# Charge, Grease and Strand Edges: Questions on a Nanobody Interface

How does a binder hold a surface that is greasy in one place and charged in the next? That is the problem posed by the target, a DUF1488 domain-containing protein from Rhodopseudomonas. The binder is a nanobody, which can answer with three loops: CDR1, CDR2 and CDR3. All structures and binding effects described here are computed, not measured.

Target sequence: MAFTSGSFQGYDEDRSVVLFSMINGDSEVPCAISADAMDFIDGAKRTAPAQREQQFMRLRASIESRAERKFARAELEGRPAGIILRSIDFR

Starting nanobody sequence: QVQLVESGGGLVQAGGSLRLSCAASGFTSRPIYNYWYRQAPGKEREWVAAISVPDGSTRYADSVKGRFTISRDNAKNTVYLQMNSLKPEDTAVYYCNVVVLDYSLTFESYWGQGTQVTVSA

In silico complex, binder last:
Amino acid sequence: MAFTSGSFQGYDEDRSVVLFSMINGDSEVPCAISADAMDFIDGAKRTAPAQREQQFMRLRASIESRAERKFARAELEGRPAGIILRSIDFR
Amino acid sequence: QVQLVESGGGLVQAGGSLRLSCAASGFTSRPIYNYWYRQAPGKEREWVAAISVPDGSTRYADSVKGRFTISRDNAKNTVYLQMNSLKPEDTAVYYCNVVVLDYSLTFESYWGQGTQVTVSA
């Protein structure tokens, strides 16, 4: 059973997150990463909202790798249990 | 206050069709996923279908692929499940589920009360 890529849902400007999912066997695990976390990974200071989806796609492997680590450590939150990635998760 | 109103369940003969609806109201956060689940007597609740609100992508359980179609009318904030070629093993209570990401960046889900679907041989 592997923790693999799910869907990409896009940038939610109101919450300043990119929404995506991961697949664990038959289950879909909802995920989000903050815009600030993506800028932290990238070393960027001011990424325009229109660039956020391309930014995610460029960083996707790193983002999903960190989601996998949080899943393996059972660092889930919410109902349903999901993964929220913030800047602190990439230090 | 959040309300999910399911409808469209009933009795149908094998090979028949039903269309389930789930009308959602009272949300302050934008839904990100809509799901259909079902639960047959004596069994665990199982996932049936999903639609992602932002891009409209869909996923289906293997047992219903090719027979069921999930769709969403964004203007009415309503999710549908078109069920064709129904089999007795599709008999279950069908539940609508909506997942949101709240303002505090926490996933929240809401469930309807369920609608009974019974497929006779």
């Amino acid at each position: 059973m592997a923790f693999t890529s799910g869907s990409f849902q896009g940038y939610d400007e109101d919450r300043s997150v990119v929404l995506f999912s991961m697949i664990n066997g038959d289950s879909e695990v909802p995920c989000a990463i903050s815009a600030d976390a993506m800028d932290f990974i990238d070393g960027a200071k001011r990424t325009a909202p229109a660039q956020r989806e391309q930014q995610f796609m460029r960083l996707r492997a790193s983002i999903e790798s960190r989601a996998e680590r949080k899943f393996a450590r059972a660092e889930l939150e919410g109902r349903p249990a999901g993964i929220i990635l913030r800047s602190i998760d990439f230090r | 206050q959040v309300q999910l109103v399911e409808s469209g369940g009933g009795l149908v003969q094998a090979g028949g069709s039903l269309r389930l609806s789930c009308a959602a109201s009272g949300f302050t956060s934008r839904p990100i996923y809509n799901y259909w689940y079902r639960q047959a007597p004596g069994k665990e609740r199982e996932w049936v279908a999903a639609i992602s609100v932002p891009d409209g992508s869909t996923r289906y359980a293997d047992s219903v692929k090719g027979r069921f179609t999930i769709s969403r009318d964004n203007a009415k904030n309503t999710v549908y499940l078109q069920m064709n070629s129904l089999k007795p093993e599709d008999t279950a209570v069908y539940y609508c589920n909506v997942v949101v990401l709240d303002y505090s960046l926490t996933f929240e889900s809401y469930w309807g009360q369920g609608t009974q679907v019974t497929v006779s041989a």

Numbering runs sequentially along each chain. The target site offers hydrophobic Leu19, Ile23, Pro30, Cys31 and Ile84, acidic Asp12 and Glu28, basic Arg15 and Arg79, and polar Gln9. In the starting model, CDR1 and CDR2 cover the acidic and polar parts, while CDR3 lies along Arg79 and reaches the hydrophobic patch with Phe107.

Each trial is compared with the reference, the best design so far. A variant predicted to bind better becomes the next reference.

## Trial 1

Weaker or stronger: the binder with Asp55Ser (CDR2) and Phe107Trp (CDR3)?

Stronger, by prediction, so both substitutions enter the reference. Asp55 only lies near the target's Phe8, whereas Ser55 hydrogen-bonds to Gln9. Phe107 rests against Pro30, Cys31, Gly82 and Ile84. Trp107 keeps most of that contact, and its side chain adds hydrogen bonds to the backbone of Pro30 and Ile83. Tryptophan's larger ring, with a polar N–H, may suit this patch, but the trial cannot separate the two changes.

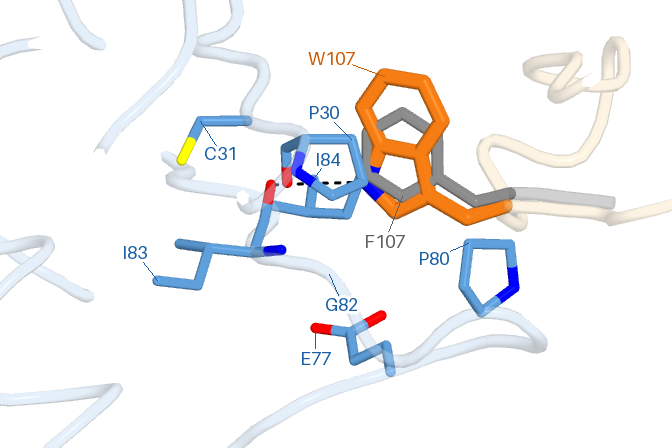
Phe107Trp near target residues Pro30, Cys31, Pro80, Gly82, Ile83 and Ile84, with the old side chain gray, the new one orange and the target's residues blue. Each close-up shows one of several predicted models, with close polar atoms joined by dashes; the discussion ignores those that don't recur across predictions.

## Trial 2

If the Tyr35Phe, Ser52Asn and Ser109Met variant were made, would it lose grip on the target?

Yes, its grip is predicted to loosen greatly, and the reference stands. In the reference, CDR1's Tyr35 hydrogen-bonds to Glu28, CDR2's Ser52 to Gln9, and CDR3's Ser109 pairs backbone to backbone with Arg79. The variant's placement on the target is too uncertain to compare contacts. Phenylalanine lacks the hydroxyl of Tyr35, which may matter, but three simultaneous changes leave the cause open.

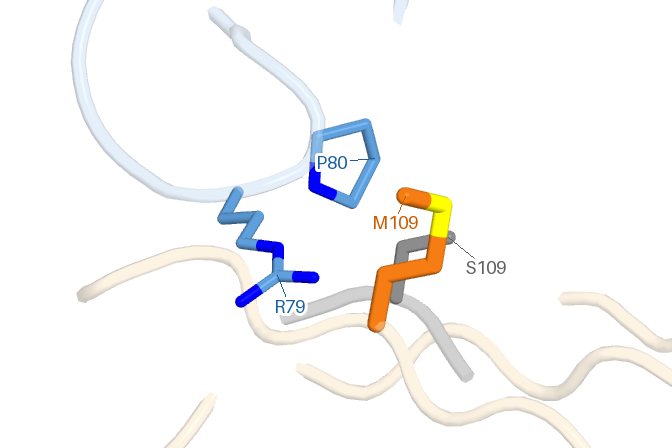
Ser109Met, with target residues Arg79 and Pro80.

## Trial 3

Relative to the reference, is the variant with Ser52Ala, Pro54Ile (both CDR2) and Tyr103Arg (CDR3) a tighter or a looser binder of the target?

Tighter, according to the prediction, and it becomes the reference. Ala52 gives up a hydrogen bond to Gln9 but still touches it. Ile54 keeps Pro54's contact with Gln9 and adds a backbone hydrogen bond, as do Ile32, Val53 and Ser55. Arg103 replaces a tyrosine resting on the target's Arg15 and brings two positive charges close together. The extra backbone bonding to Gln9 probably outweighs that, though no single substitution can be credited.

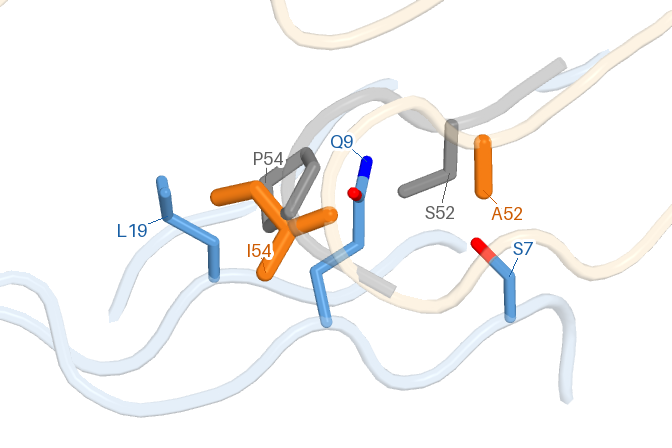
Pro54Ile and Ser52Ala, with target residues Ser7, Gln9 and Leu19.

## Trial 4

Is Ser109Gly, in CDR3, expected to be affinity-enhancing or affinity-reducing?

It is expected to be enhancing, and Gly109 joins the reference. Ser109 pairs through its backbone with Arg79 and touches Pro80. Gly109 keeps the pairing but loses the Pro80 contact, and neighboring Glu108 loses its own backbone bond to Arg79. The contacts therefore do not explain the gain. Perhaps the absence of a side chain relieves crowding here.

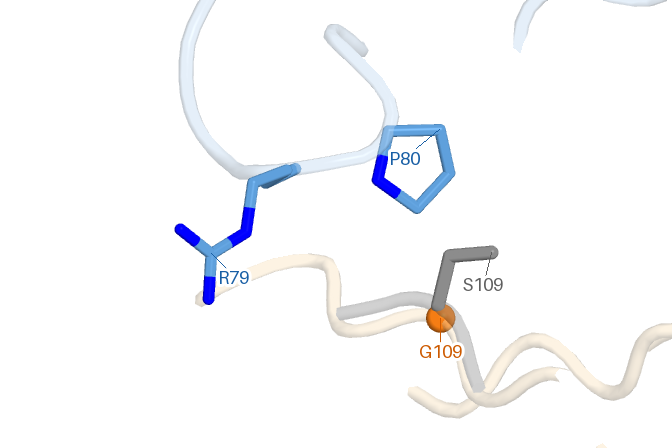
Ser109Gly, with target residues Arg79 and Pro80.

## Trial 5

Does Trp107Tyr, in CDR3, help or hurt?

It hurts, and the predicted loss is large, so Trp107 stays. Tyr107 keeps the backbone pairing with Arg79, and its side chain still hydrogen-bonds to target backbone, now at Pro30, Cys31 and Ala32 instead of Pro30 and Ile83. It no longer rests against Cys31, and Tyr35 loses its hydrogen bond to Glu28. Because this substitution is alone, the loss belongs to it. Tyrosine's smaller ring probably fills the patch less well.

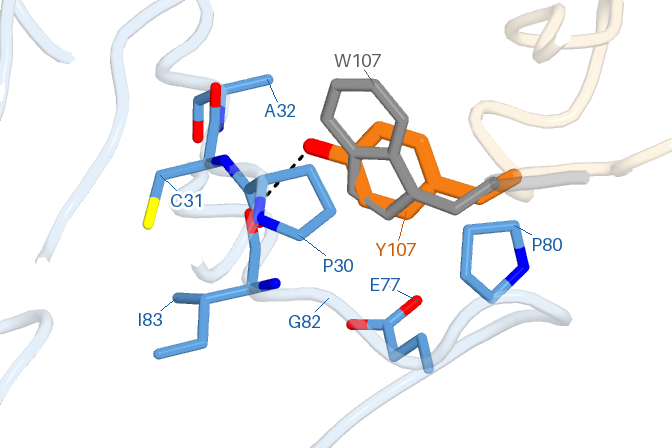
Trp107Tyr, with target residues Pro30, Cys31, Ala32, Pro80, Gly82 and Ile83.

## Trial 6

Does the variant with Val99Ile, Trp107Phe and Gly109Ala, all in CDR3, show enhanced affinity over the reference?

No, its predicted affinity is greatly diminished, and the reference is unchanged. Ile99 touches Pro80 just as Val99 does, and Ala109 keeps the backbone pairing with Arg79. Phe107 still covers Pro30, Cys31, Gly82 and Ile84, but loses tryptophan's hydrogen bonds to the backbone of Pro30 and Ile83. Phenylalanine has no polar group to replace them, a likely contributor, though the three effects remain mixed.

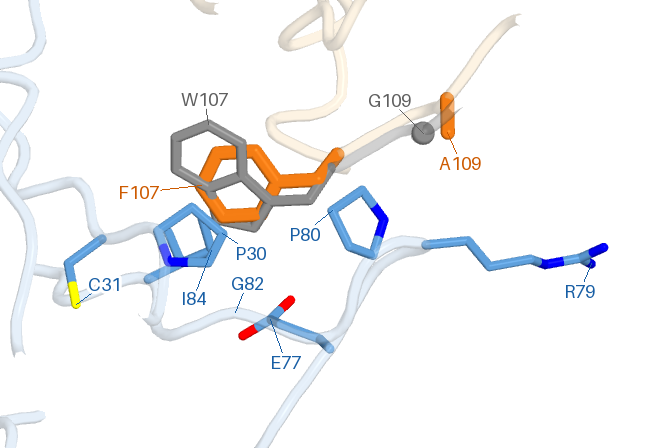
Trp107Phe and Gly109Ala, with target residues Pro30, Cys31, Arg79, Pro80, Gly82 and Ile84.

## Trial 7

Weaker or stronger: the binder with Ala50Tyr (CDR2) and Leu101Ile (CDR3)?

Weaker, the prediction says, so neither is kept. Ala50 merely sits near Glu28. Tyr50 hydrogen-bonds to both Gln9 and Glu28, yet Tyr35 loses its hydrogen bond and contact with that same Glu28. Ile101 preserves Leu101's contact with Arg15 and its backbone hydrogen bond. The bulky Tyr50 may simply take over a partner already in use, though the pair was not separated.

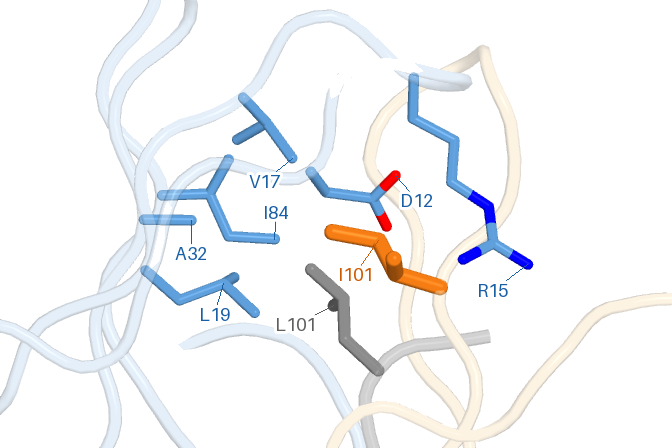
Leu101Ile, with target residues Asp12, Arg15, Val17, Leu19, Ala32 and Ile84.

## Trial 8

If the Ile32Ser (CDR1) and Ala52Lys (CDR2) variant were made, would it lose grip on the target?

Yes, a large loosening is predicted, and the reference holds. Ser32 keeps the backbone hydrogen bond to Gln9 but loses Ile32's contact with Leu19. Lys52 stays against Gln9 and forms a salt bridge with Glu28, while the binder's Arg59 loses its own salt bridge there. The new charge pair seems to replace an old one rather than add to it; how much each substitution costs is unknown.

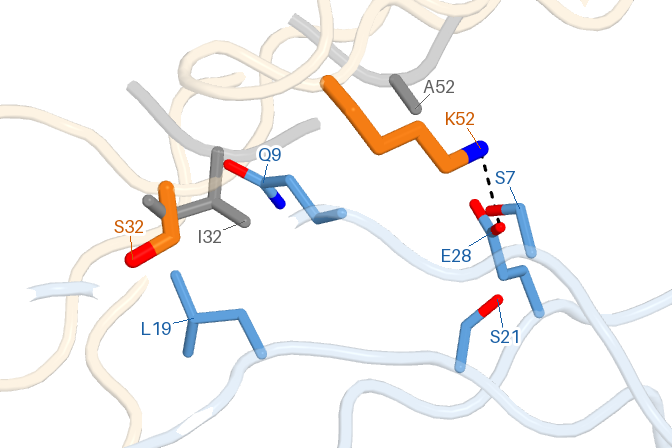
Ala52Lys and Ile32Ser, with target residues Ser7, Gln9, Leu19, Ser21 and Glu28.

## Trial 9

Relative to the reference, is the Ser29Asp (CDR1) and Asp102Pro (CDR3) variant a tighter or a looser binder of the target?

It is predicted to be tighter, and both substitutions are carried forward. Ser29 only sits near Arg15, while Asp29 forms a salt bridge with it. Asp102 makes a backbone hydrogen bond to Arg15 that Pro102 loses, and Leu101 also pulls away from that arginine. The attraction between opposite charges at position 29 plausibly compensates, but the trial does not isolate it.

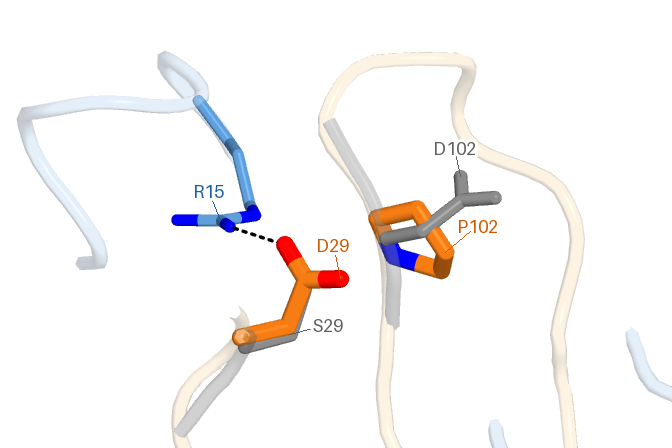
Ser29Asp and Asp102Pro, with target residue Arg15.

## Trial 10

Is the pair Arg103Tyr and Gly109Pro, both in CDR3, expected to be affinity-enhancing or affinity-reducing?

It is expected to be strongly reducing, so the reference remains. Arg103 has a salt bridge with the target's Asp14, despite lying close to Arg15; Tyr103 only rests against both. Pro109 touches Arg79 and Pro80 but loses glycine's backbone pairing with Arg79. Proline lacks a backbone N–H and is generally a poor strand partner, which may contribute, although the salt bridge disappears at the same time.

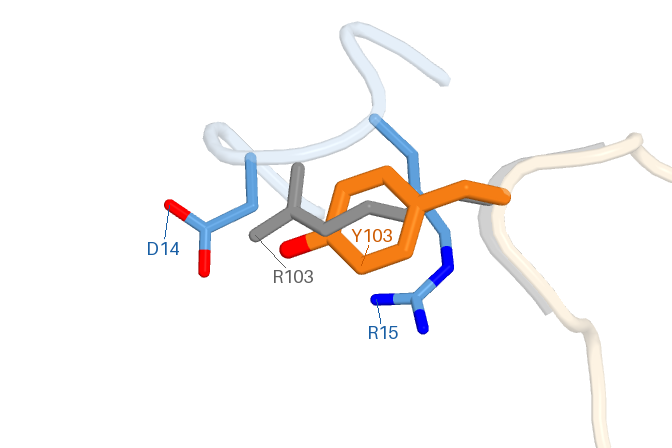
Arg103Tyr, with target residues Asp14 and Arg15.

## Trial 11

Does the CDR1 trio Ile32Leu, Tyr33Arg and Tyr35Gln help or hurt?

Neither: predicted affinity is about the same, and the reference is retained. Leu32 still covers Leu19 but loses a backbone hydrogen bond to Gln9. Tyr33 touches Gln9, Ser21, Glu28 and Pro30 and hydrogen-bonds to Ser7; Arg33 keeps only Pro30. Gln35 loses Tyr35's hold on Glu28. Elsewhere, Ile54 reaches Gly10 and Asp12. Perhaps the losses are offset, or those tyrosine contacts contribute little.

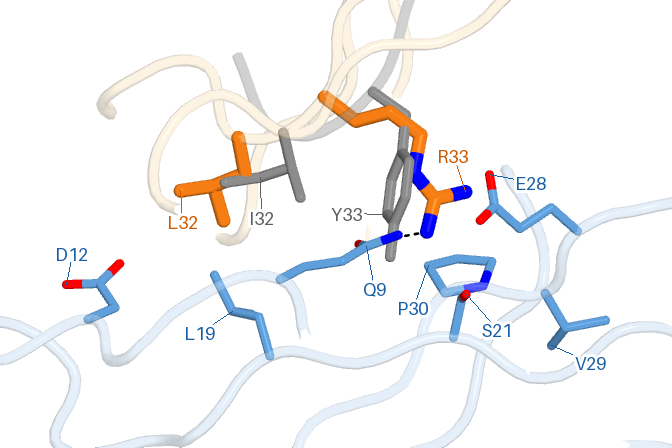
Tyr33Arg and Ile32Leu, with target residues Gln9, Asp12, Leu19, Ser21, Glu28 and Pro30.

## Trial 12

Does the variant with Ile32Thr (CDR1), Ala52Ser (CDR2), Leu101Ala and Gly109Val (both CDR3) show enhanced affinity over the reference?

No, the prediction is a greatly diminished affinity, and nothing is carried forward. In the reference, Ile32 covers Leu19, Ala52 touches Gln9, and Leu101 and Gly109 hydrogen-bond through their backbones to Arg15 and Arg79. The variant cannot be placed reliably, so its new contacts are unknown. Valine's added bulk at 109 is one possible problem among four.

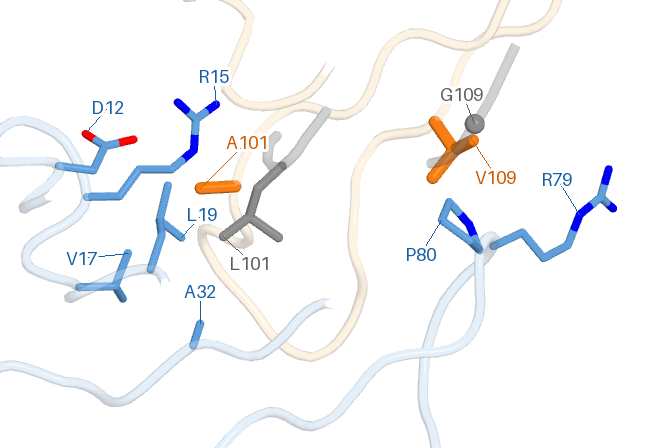
Leu101Ala and Gly109Val, with target residues Arg15, Leu19, Ala32, Arg79 and Pro80.

## Trial 13

Weaker or stronger: the binder with Arg30Pro, Ile32Val, Tyr33Ala (all CDR1) and Pro102Thr (CDR3)?

Stronger, as modelled, and all four enter the reference. Arg30 has no lasting contact, whereas the binder's new Pro30 rests against the target's Arg15. Val32 still covers Leu19, without the backbone hydrogen bond to Gln9. Ala33 gives up nearly all of Tyr33's contacts, and Thr102, like Pro102, only lies near Arg15. Ile54 now reaches Gly10 and Asp12. Removing a positive charge near Arg15 may help, but the gain belongs to the group.

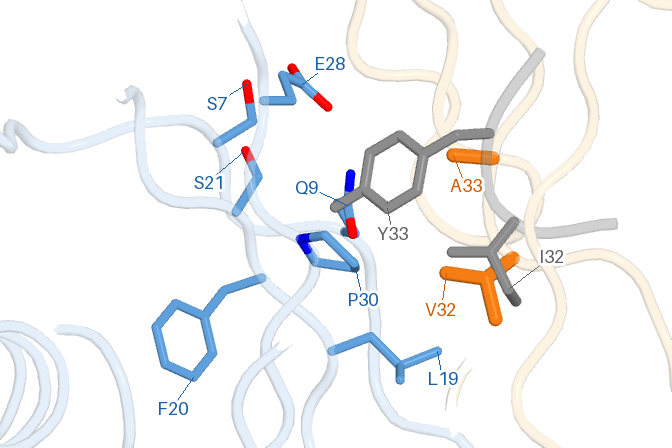
Tyr33Ala and Ile32Val, with target residues Ser7, Gln9, Leu19, Phe20, Ser21, Glu28 and Pro30.

## Trial 14

If the Val32Phe (CDR1), Ser55Tyr (CDR2) and Trp107Tyr (CDR3) variant were made, would it lose grip on the target?

Yes, its grip is predicted to loosen greatly, leaving the reference in place. Phe32 adds contacts with Gln9 and the target's Pro30, and Tyr55 gains a hydrogen bond to the target's Glu53. Tyr107, however, loses Trp107's contact with Leu19 and Ala32, despite extra hydrogen bonds to target backbone. The same change at 107 was costly alone in Trial 5, so it is the likeliest culprit.

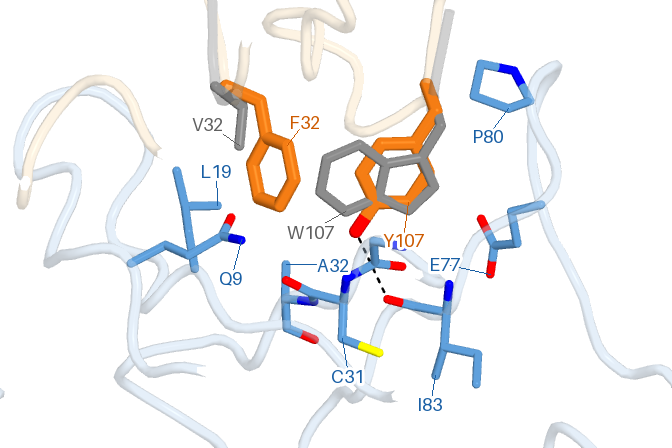
Trp107Tyr and Val32Phe, with target residues Gln9, Leu19, Pro30, Cys31, Ala32 and Ile83.

## Trial 15

Relative to the reference, is the variant with Arg59Asn (CDR2), Val99Ile and Leu105Asn (both CDR3) a tighter or a looser binder of the target?

Looser, by prediction, so the reference stays. Arg59 lies against Ile23 and forms a salt bridge with Glu28; Asn59 is merely nearby. Ile99 keeps Val99's contacts with Pro30 and Pro80, and position 105 has only loose contacts before and after. Losing the positive charge opposite Glu28 is the clearest likely cost, though not a proven one.

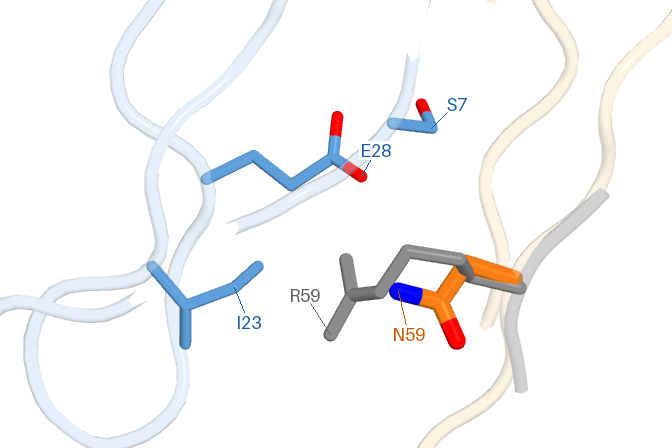
Arg59Asn, with target residues Ser7, Ile23 and Glu28.

## Trial 16

Is the pair Ser55Thr (CDR2) and Trp107Ser (CDR3) expected to be affinity-enhancing or affinity-reducing?

It is expected to be strongly reducing, and neither is adopted. Thr55 still touches Phe8 and Gln9 but loses Ser55's hydrogen bonds to them. Ser107 keeps the backbone pairing with Arg79, yet gives up Trp107's contacts with Leu19, Pro30, Cys31, Ala32, Gly82 and Ile84, touching only Pro80. A small polar side chain probably leaves the hydrophobic patch uncovered, but Thr55 may add to the loss.

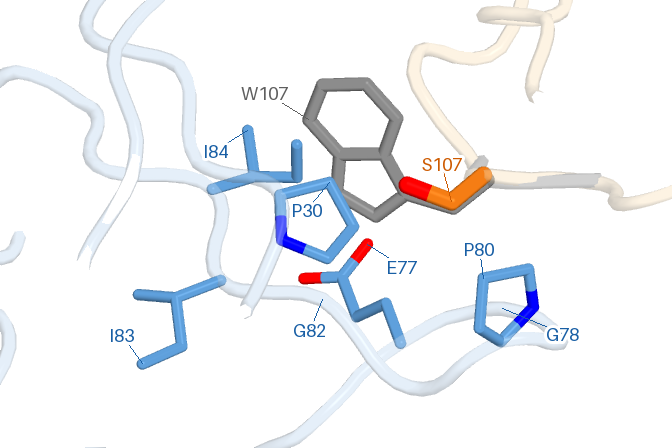
Trp107Ser, with target residues Pro30, Pro80, Gly82, Ile83 and Ile84.

## Trial 17

Does the combination of Ser55Arg, Ser57Thr (both CDR2) and Trp107Phe (CDR3) help or hurt?

It hurts, according to the prediction, and the reference is kept. Arg55 gains a salt bridge with the target's Glu53, and Thr57 exchanges a hydrogen bond to Ser7 for one to the backbone of Phe8. Phe107 still covers Pro30, Cys31, Gly82 and Ile84, but loses Leu19, Ala32 and the hydrogen bond to Ile83's backbone. Its smaller, nonpolar ring may explain part of the loss; the trial cannot say how much.

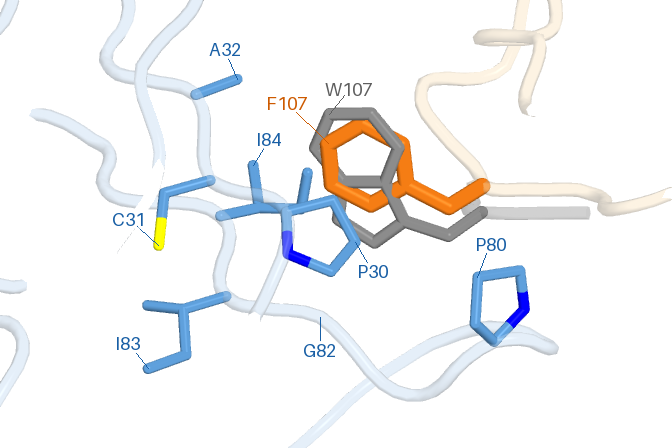
Trp107Phe, with target residues Pro30, Cys31, Ala32, Gly82, Ile83 and Ile84.

## Trial 18

Does the Ala52His (CDR2) and Leu101Trp (CDR3) variant show enhanced affinity over the reference?

No, predicted affinity is greatly diminished, and the reference does not change. His52 gains hydrogen bonds to Gln9 and Glu28. Trp101 spreads over Arg15, Val17, Leu19, Ala32 and Ile84 but loses Leu101's backbone hydrogen bond to Arg15. Ser55 also loses its contact with Phe8. The many new contacts do not account for so large a drop; added bulk may disturb the neighboring fit.

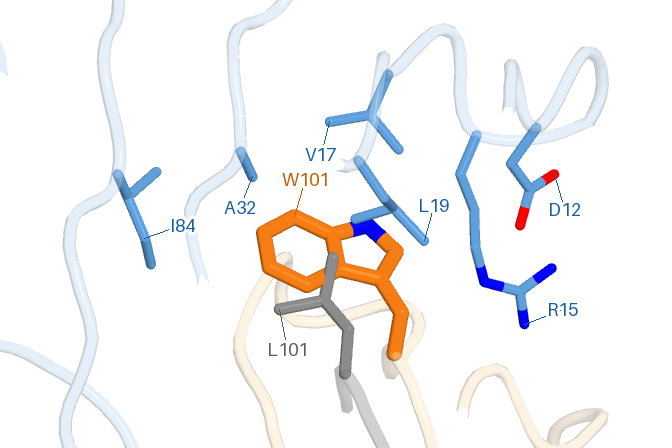
Leu101Trp, with target residues Asp12, Arg15, Val17, Leu19, Ala32 and Ile84.

## The design that remains

The overall best is the design from Trial 13, predicted to bind far more strongly than the starting nanobody.

Final nanobody sequence: QVQLVESGGGLVQAGGSLRLSCAASGFTDPPVANYWYRQAPGKEREWVAAIAVISGSTRYADSVKGRFTISRDNAKNTVYLQMNSLKPEDTAVYYCNVVVLTRSLTWEGYWGQGTQVTVSA

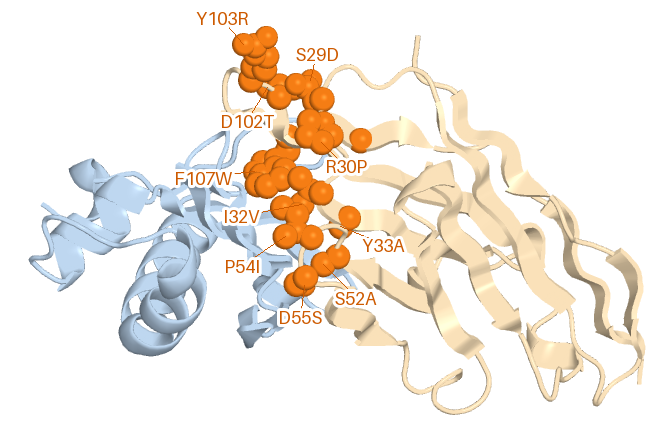
The whole final complex, with the target pale blue, the binder pale orange and the side chains that differ from the start shown as orange spheres.

## What this target wants from a binder

The predictions most clearly favor tryptophan at position 107, covering the hydrophobic patch around Pro30, Cys31 and Ile84. Tyrosine fails there on its own, while phenylalanine and serine appear only in weaker combinations. Glycine at 109 is also favored by a single-substitution trial; alanine, proline, valine and methionine all occur in losing groups.

Around these, the predictions favor charges that complement the target: Asp29 facing Arg15, and Arg59 facing Glu28. Position 32 appears to want a medium-sized hydrophobic side chain against Leu19, since valine and leucine occur in variants that hold or gain, while serine, threonine and phenylalanine occur in losing ones. Small Ala52 beside Gln9 and Leu101 beside Arg15 also look worth keeping, though their replacements were never tested alone. Position 33 seems tolerant, as alanine serves in the best design.

What to avoid, on these predictions, is shrinking Trp107, adding a side chain at 109, or trading an established contact for a new one merely because it adds a hydrogen bond or salt bridge. Ser55 is less certain: its later replacements always came with a change at 107.